Designing a minibinder for a GIY-YIG nuclease family protein

A tyrosine on one of the target's strands lies against both helices of the starting binder, with charged residues nearby. The target is a GIY-YIG nuclease family protein from Cytophagales, possibly one domain of it.

Target: MNRKGDRKKKPGEIEIQMEDVEIILGDDVVHLDKIINIVYCARCEVGYNSTIENYTIYLNKLDDILFVGQCAKCKNQVARYVETGENHSKAEVARHIRTIKKEFKVIKAKKL

Starting binder, 74 residues: PLSAYEELYQFLRYQFERFQRFIERRRQARQQQGGDEDDDDEDFDEDEAMRNKMNTLLAEVIVYLKEMGLLPPQ

The predicted pose of the binder on its target:
């Protein structure tokens, strides 16, 4: 680890934005506030649920979403896993977003 | 009382079944990667994913127990 839990993108992950998360979640976007407020922090006292802040969002090979950021209370690195890949329709949306993101990277590289 | 225990049992059963489905999704994804397109340098970090999944599950259980009055809300 380089600093207070500074995590780098892992193999097979792509970075996505909150707008992408909302599209993947669909109707379950109403639960988004609970998602970011139900986070485990190993440094805080047992029995606490933490809020994640200053996060980066990744989509992994399982079509699951990972928030990686800081505990709002103690600033230690925390992560929040969301199993969007378990749901067939959400997984399809996630795969579509992955394709779009890869196509944009190819287009930008050809601009040289 | 008894309905609270039944609700807790159903919640825990749901989480267990969900966890088993997660394990199966990982296993199937590994079989998919065994094809010609696989690259060892691009391997998915399954151990980290498992840890993050387990930590998230712990937080969800803690919040559920607080909402049921089985843990202090603070």
């Amino acid at each position: 680890m380089n600093r207070k839990g500074d995590r780098k993108k892992k193999p097979g992950e792509i970075e996505i934005q909150m707008e992408d998360v909302e599209i993947i979640l669909g109707d379950d976007v109403v639960h988004l506030d609970k998602i970011i407020n139900i986070v485990y922090c190993a440094r805080c006292e047992v029995g606490y649920n933490s809020t994640i802040e200053n996060y980066t969002i990744y989509l992994n090979k399982l079509d699951d979403i990972l928030f990686v950021g800081q505990c709002a209370k103690c600033k230690n690195q925390v992560a929040r896993y969301v199993e969007t890949g378990e749901n067939h329709s959400k997984a399809e949306v996630a795969r579509h977003i992955r394709t779009i993101k890869k196509e944009f990277k190819v287009i930008k590289a050809k601009k040289l | 009382p008894l309905s609270a225990y039944e609700e807790l049992y159903q919640f825990l059963r749901y989480q267990f079944e969900r966890f088993q489905r997660f394990i199966e999704r990982r296993r199937q994804a590994r079989q998919q990667q065994g094809g010609d397109e696989d690259d060892d340098d691009e391997d998915f970090d399954e151990d980290e994913a498992m840890r993050n999944k387990m930590n998230t599950l712990l937080a969800e259980v803690i919040v559920y127990l607080k909402e049921m009055g089985l843990l202090p809300p603070q």

Every structure and change in binding here is computed, not measured. Substitutions are always in the binder, and each design is compared with the template, the best design so far.

1. Q: Should F to L at position 22, with D to A at 43, go into affinity maturation?

A: No; predicted binding suffers badly. F22, on the first helix, rests against the target's L62 and Y81, while loop residue D43 only grazes its P11. The variant has no reliable pose, but leucine may fill the ring's space poorly.

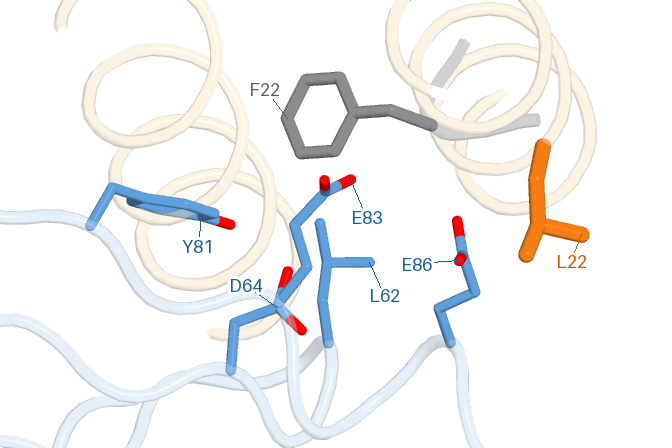
F to L at 22, overlaid near target L62 and Y81, with the old side chain gray, the new orange and target residues blue. Throughout, dashed lines are the polar contacts of just the one model drawn; a bond that most other predictions lack is treated as absent in the text.

2. Q: What do R to D at position 18, R to K at 26 and K to E at 66 do to affinity?

A: They lower it sharply in the prediction. R18 forms a salt bridge with target E83, R26 touches target L62, and K66 hydrogen-bonds to the backbone of target G47. No convincing complex emerges, perhaps because D18 would repel E83.

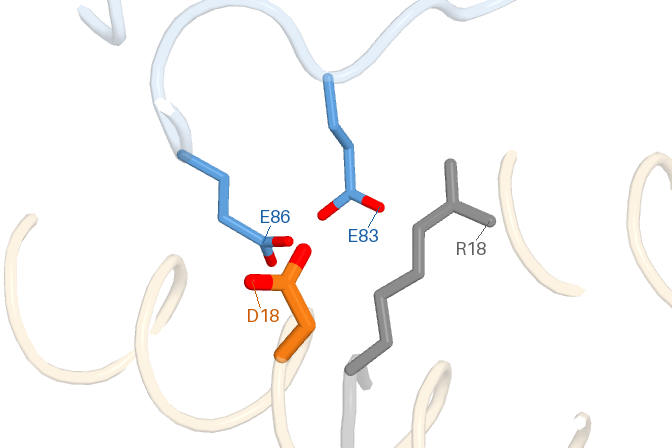
R to D at 18, overlaid near target E83 and E86.

3. Q: Would R to K at position 21, with T to F at 56, bind less well than the template?

A: Yes, far less well, as modelled. R21 pairs with target E86. T56, on the second helix, nestles against target R80 and Y81 and hydrogen-bonds to the latter's backbone. The new pose is uncertain, but phenylalanine lacks threonine's hydroxyl and may be too bulky.

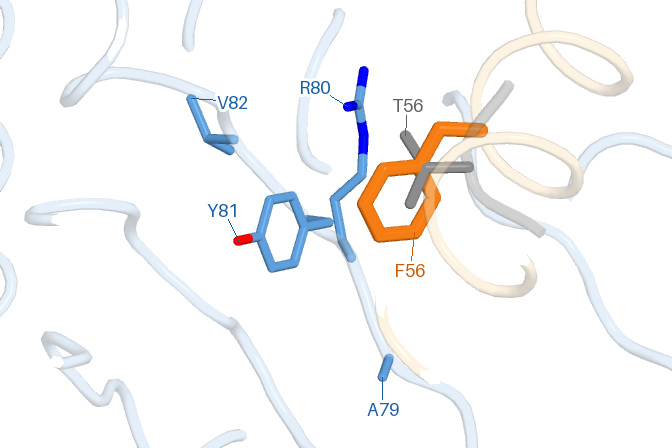
T to F at 56, overlaid near target R80 and Y81.

4. Q: True or false: K to F at position 53, with K to R at 66, weakens binding.

A: True; the predicted loss is large. K53 lies against target Y81 and pairs with target E83, a salt bridge phenylalanine cannot make. Arginine lengthens the side chain beside target G47. Without a dependable pose, neither substitution can be singled out.

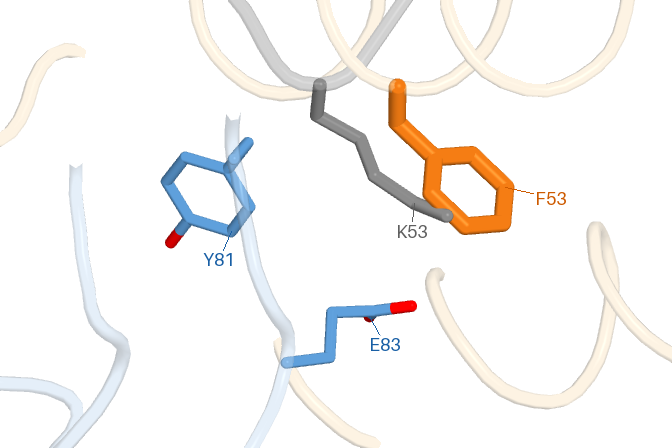
K to F at 53, overlaid near target Y81 and E83.

5. Q: Should I expect F to S at position 44, with E to K at 60, to leave binding intact or change it?

A: Expect a change, much for the worse. Loop residue F44 covers target N60, K61 and L62, and the binder's E60 pairs with target R80. The variant cannot be placed reliably; lysine facing arginine plausibly turns attraction into repulsion.

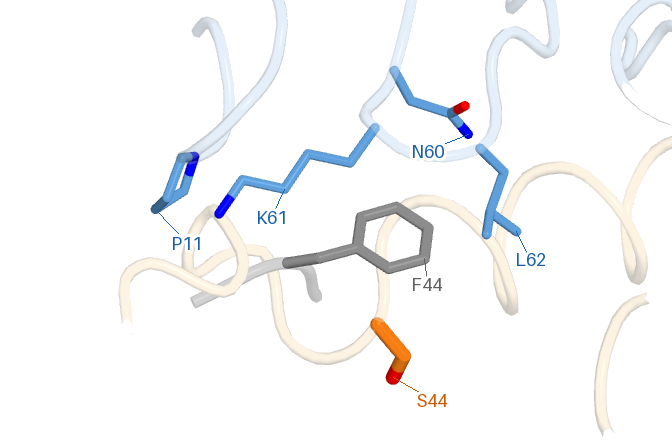
F to S at 44, overlaid near target N60, K61 and L62.

6. Q: Do F to W at position 22 and A to M at 59 belong in affinity maturation?

A: No; computed binding falls steeply. W22 keeps the old contacts, reaches target E83 and hydrogen-bonds to target D64 and Y81. M59 adds target Y48 to alanine's contacts with target I38, V39 and Y40. Elsewhere, the binder's F44, K53 and V63 lose contacts. The gains do not explain the result, though extra bulk may shift the fit.

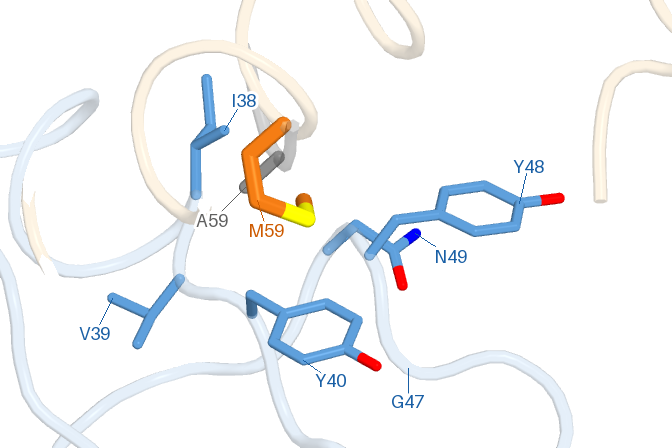
A to M at 59, beside target I38, V39, Y40 and Y48.

7. Q: How do F to N at position 22 and D to S at 43 affect affinity?

A: Predicted affinity drops greatly, and no trustworthy pose remains. D43 contributes little contact, so suspicion falls on polar asparagine beside target L62 and Y81. Phenylalanine seems to fit best, although it is never replaced alone.

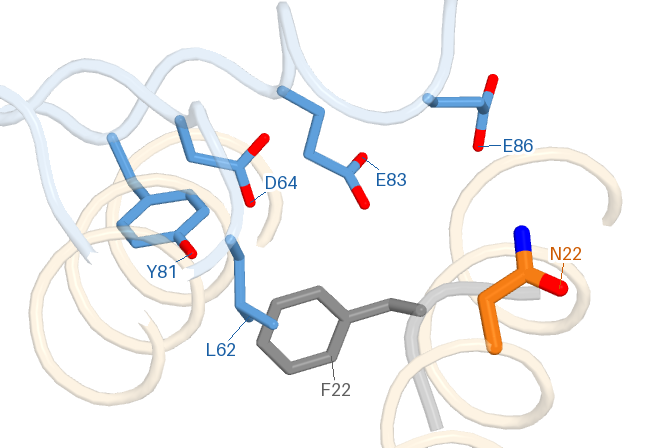
F to N at 22, overlaid near target L62 and Y81.

8. Q: Would R to F at position 21, with T to M at 56, bind less well than the template?

A: Yes, much less well by prediction, with no settled pose. F21 cannot form a salt bridge with target E86, and M56 is long and lacks a hydroxyl for the backbone of target Y81. Either could matter.

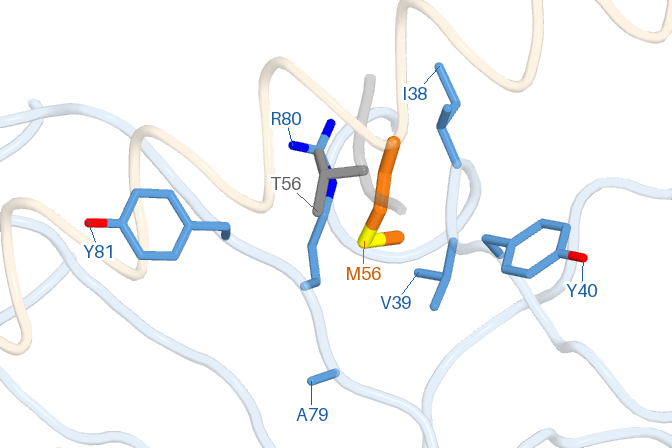
T to M at 56, overlaid near target R80 and Y81.

9. Q: True or false: Q to N at position 33, E to A at 48 and E to D at 60 together weaken binding.

A: True, severely so in the model, which finds no firm pose. Q33 only brushes target K61, but E48 pairs with target R7 and lies against its K10. Alanine removes that charge, and the shorter D60 may fall short of target R80.

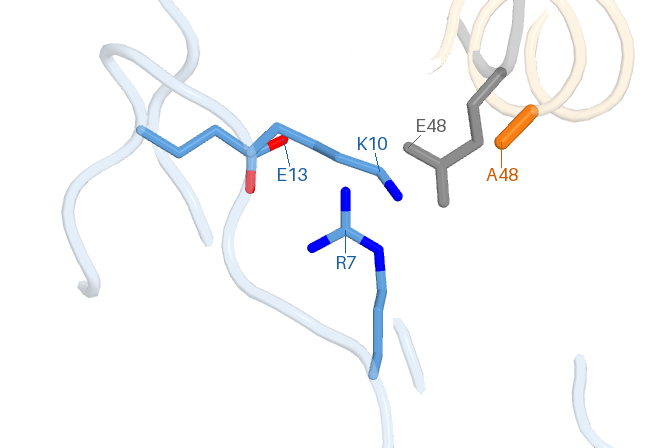
E to A at 48, beside target R7, K10 and E13.

10. Q: Should R to K at position 18, R to H at 21 and V to I at 63 preserve binding or change it?

A: They change it, with a large predicted loss and an unresolved pose. Lysine and histidine may replace arginine poorly opposite target E83 and E86. V63 touches target I38 and N49, where isoleucine could be crowded.

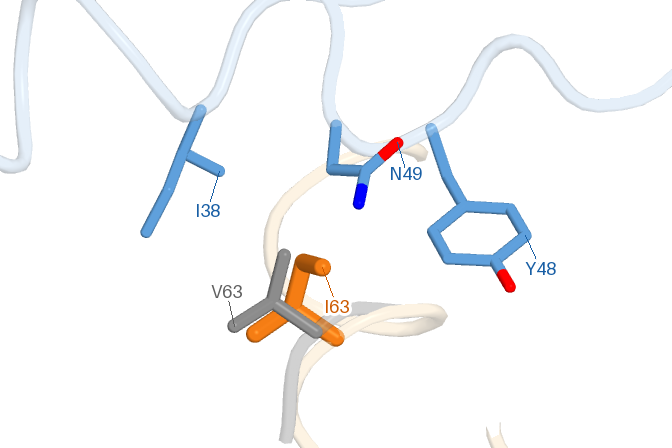
V to I at 63, beside target I38, Y48 and N49.

11. Q: Should V to A at position 63, with Y to F at 64, go into affinity maturation?

A: Yes; predicted binding improves, and this design becomes the template. A63 still touches target I38 but leaves its N49. Neither ring at position 64 makes lasting target contact. A smaller residue at 63 may let the helix settle, though the contacts do not establish this.

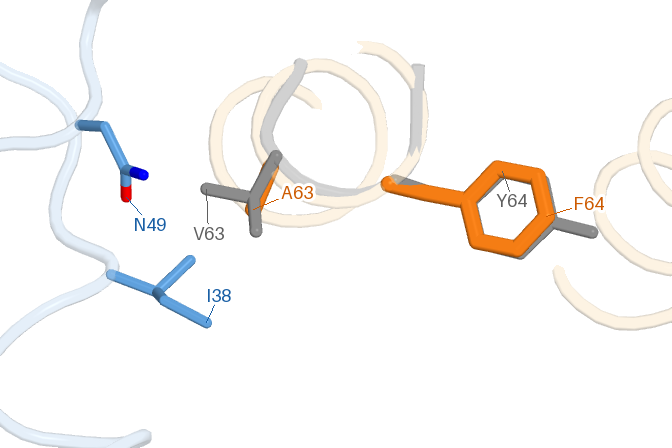
V to A at 63 and Y to F at 64, with target I38 and N49.

12. Q: What do E to V at position 48 and E to K at 60 do to affinity?

A: They greatly lower predicted affinity, leaving no credible pose. The binder gives up the acids that pair with target R7 and R80, which probably costs it two anchors.

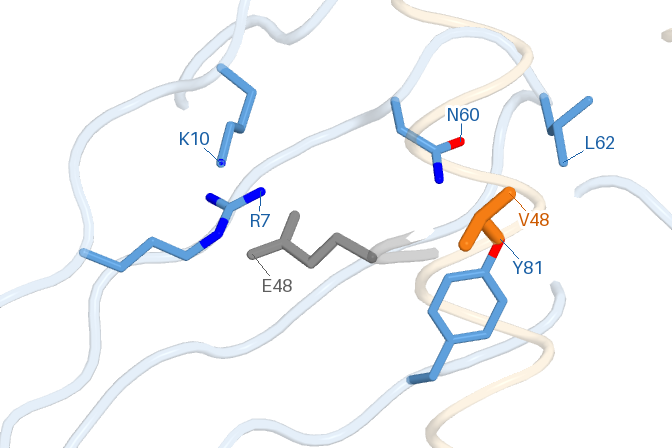
E to V at 48, overlaid near target R7 and K10.

13. Q: Would N to I at position 52, K to F at 53 and K to Q at 66 bind less well than the template?

A: No, this design is predicted to bind better and becomes the template. I52 keeps asparagine's contacts with target L66 and Y81 and adds its A79 and R80, plausibly a better hydrophobic fit. F53 stays on Y81 but loses the salt bridge to target E83. Q66 hydrogen-bonds to the backbone of target G47, which K66 only skims in the previous template. The three share the credit, and F53 is evidently acceptable here despite design 4.

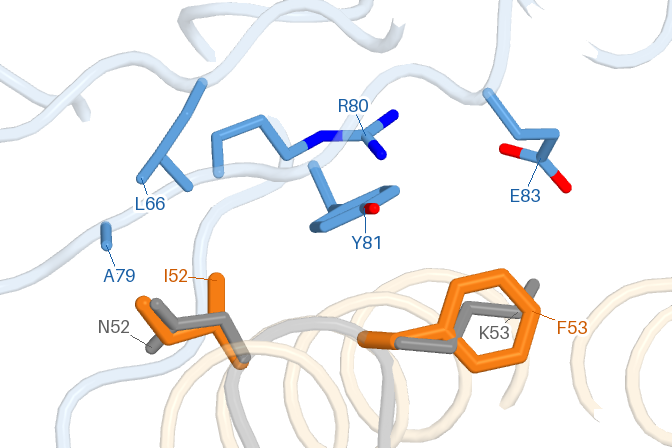
N to I at 52 and K to F at 53, beside target L66, A79, R80 and Y81.

14. Q: True or false: R to E at position 25, with F to L at 44, weakens binding.

A: True; modelled binding falls far, without a secure pose. R25 pairs with target D64 and lies against its G85 and E86, so glutamate would probably be repelled. L44 also removes the ring beside target L62.

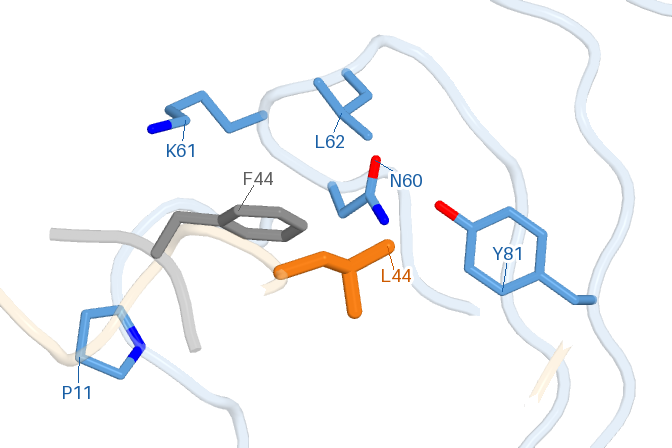
F to L at 44, overlaid near target N60, K61 and L62.

15. Q: Should I expect F to A at position 44, with E to D at 48, to leave binding intact or change it?

A: Expect it to stay about the same; the template is kept. A44 loses the ring's contacts, while D48 still pairs with target R7 and no longer sits close to the like-charged target E13. The ring appears dispensable here, which points toward the charge reversals in designs 5 and 14.

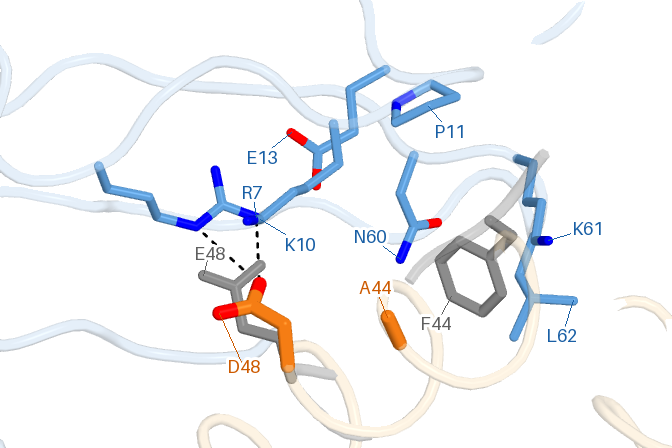
F to A at 44 and E to D at 48, with target R7, K10, E13 and L62.

16. Q: Should Y to L at position 5, Q to E at 33 and L to M at 65 go into affinity maturation?

A: They are optional; predicted binding hardly moves, and the template stays. Positions 5 and 65 have no lasting target contact before or after, and E33, like glutamine, only brushes target K61.

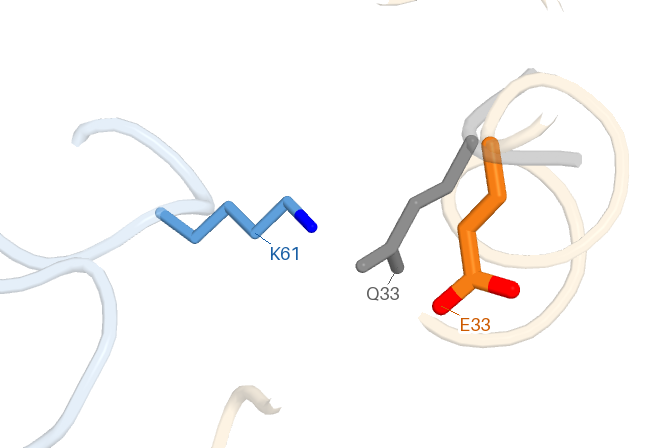
Q to E at 33, beside target K61.

17. Q: What do T to Y at position 56, L to V at 58 and Q to Y at 66 do to affinity?

A: They lower it substantially in the prediction. Y56 hydrogen-bonds to target R80 but loses target Y81, V58 nearly lets go of target Y40, and Y66 trades the bond to target G47 for contact with its Y48. The binder's A59 also leaves target I38 and V39, suggesting that bulk displaces the helix.

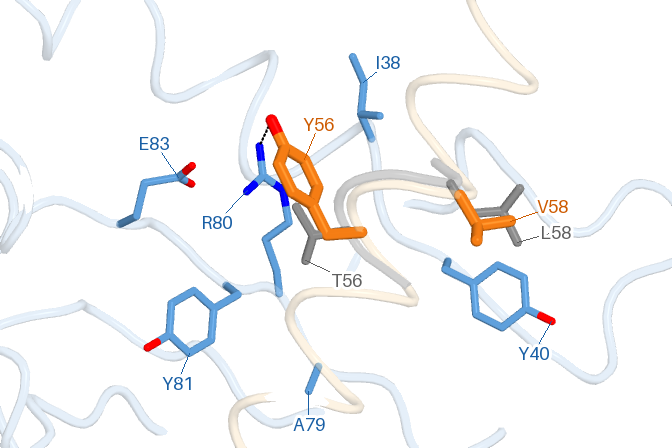
T to Y at 56 and L to V at 58, beside target Y40, R80 and Y81.

The best design overall is design 13, which also carries the substitutions of design 11. It is predicted to bind better than the start, with a confidently modelled interface.

Final binder: PLSAYEELYQFLRYQFERFQRFIERRRQARQQQGGDEDDDDEDFDEDEAMRIFMNTLLAEVIAFLQEMGLLPPQ

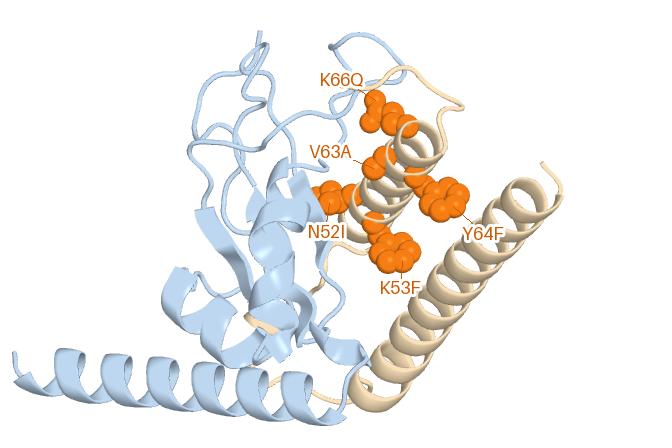
The final complex, with the target pale blue, the binder pale orange and changed side chains as orange spheres.

What does this target want? Around its Y81, the predictions favor phenylalanine at binder position 22, isoleucine at 52 together with phenylalanine at 53, and small, hydroxyl-bearing threonine at 56. Along its I38 to Y40, they favor alanine at 59 and 63 and leucine at 58, with glutamine at 66 for the backbone of its G47.

They also favor complementary charges: arginines at 18, 21 and 25 facing target E83, E86 and D64, an acid at 48 for target R7, and glutamate at 60 for target R80. Positions 5, 33, 44 and 65 look more forgiving. Avoid reversing those charges or adding bulk at 56, 59 and 63, remembering that every preference is inferred from substitutions made in combination.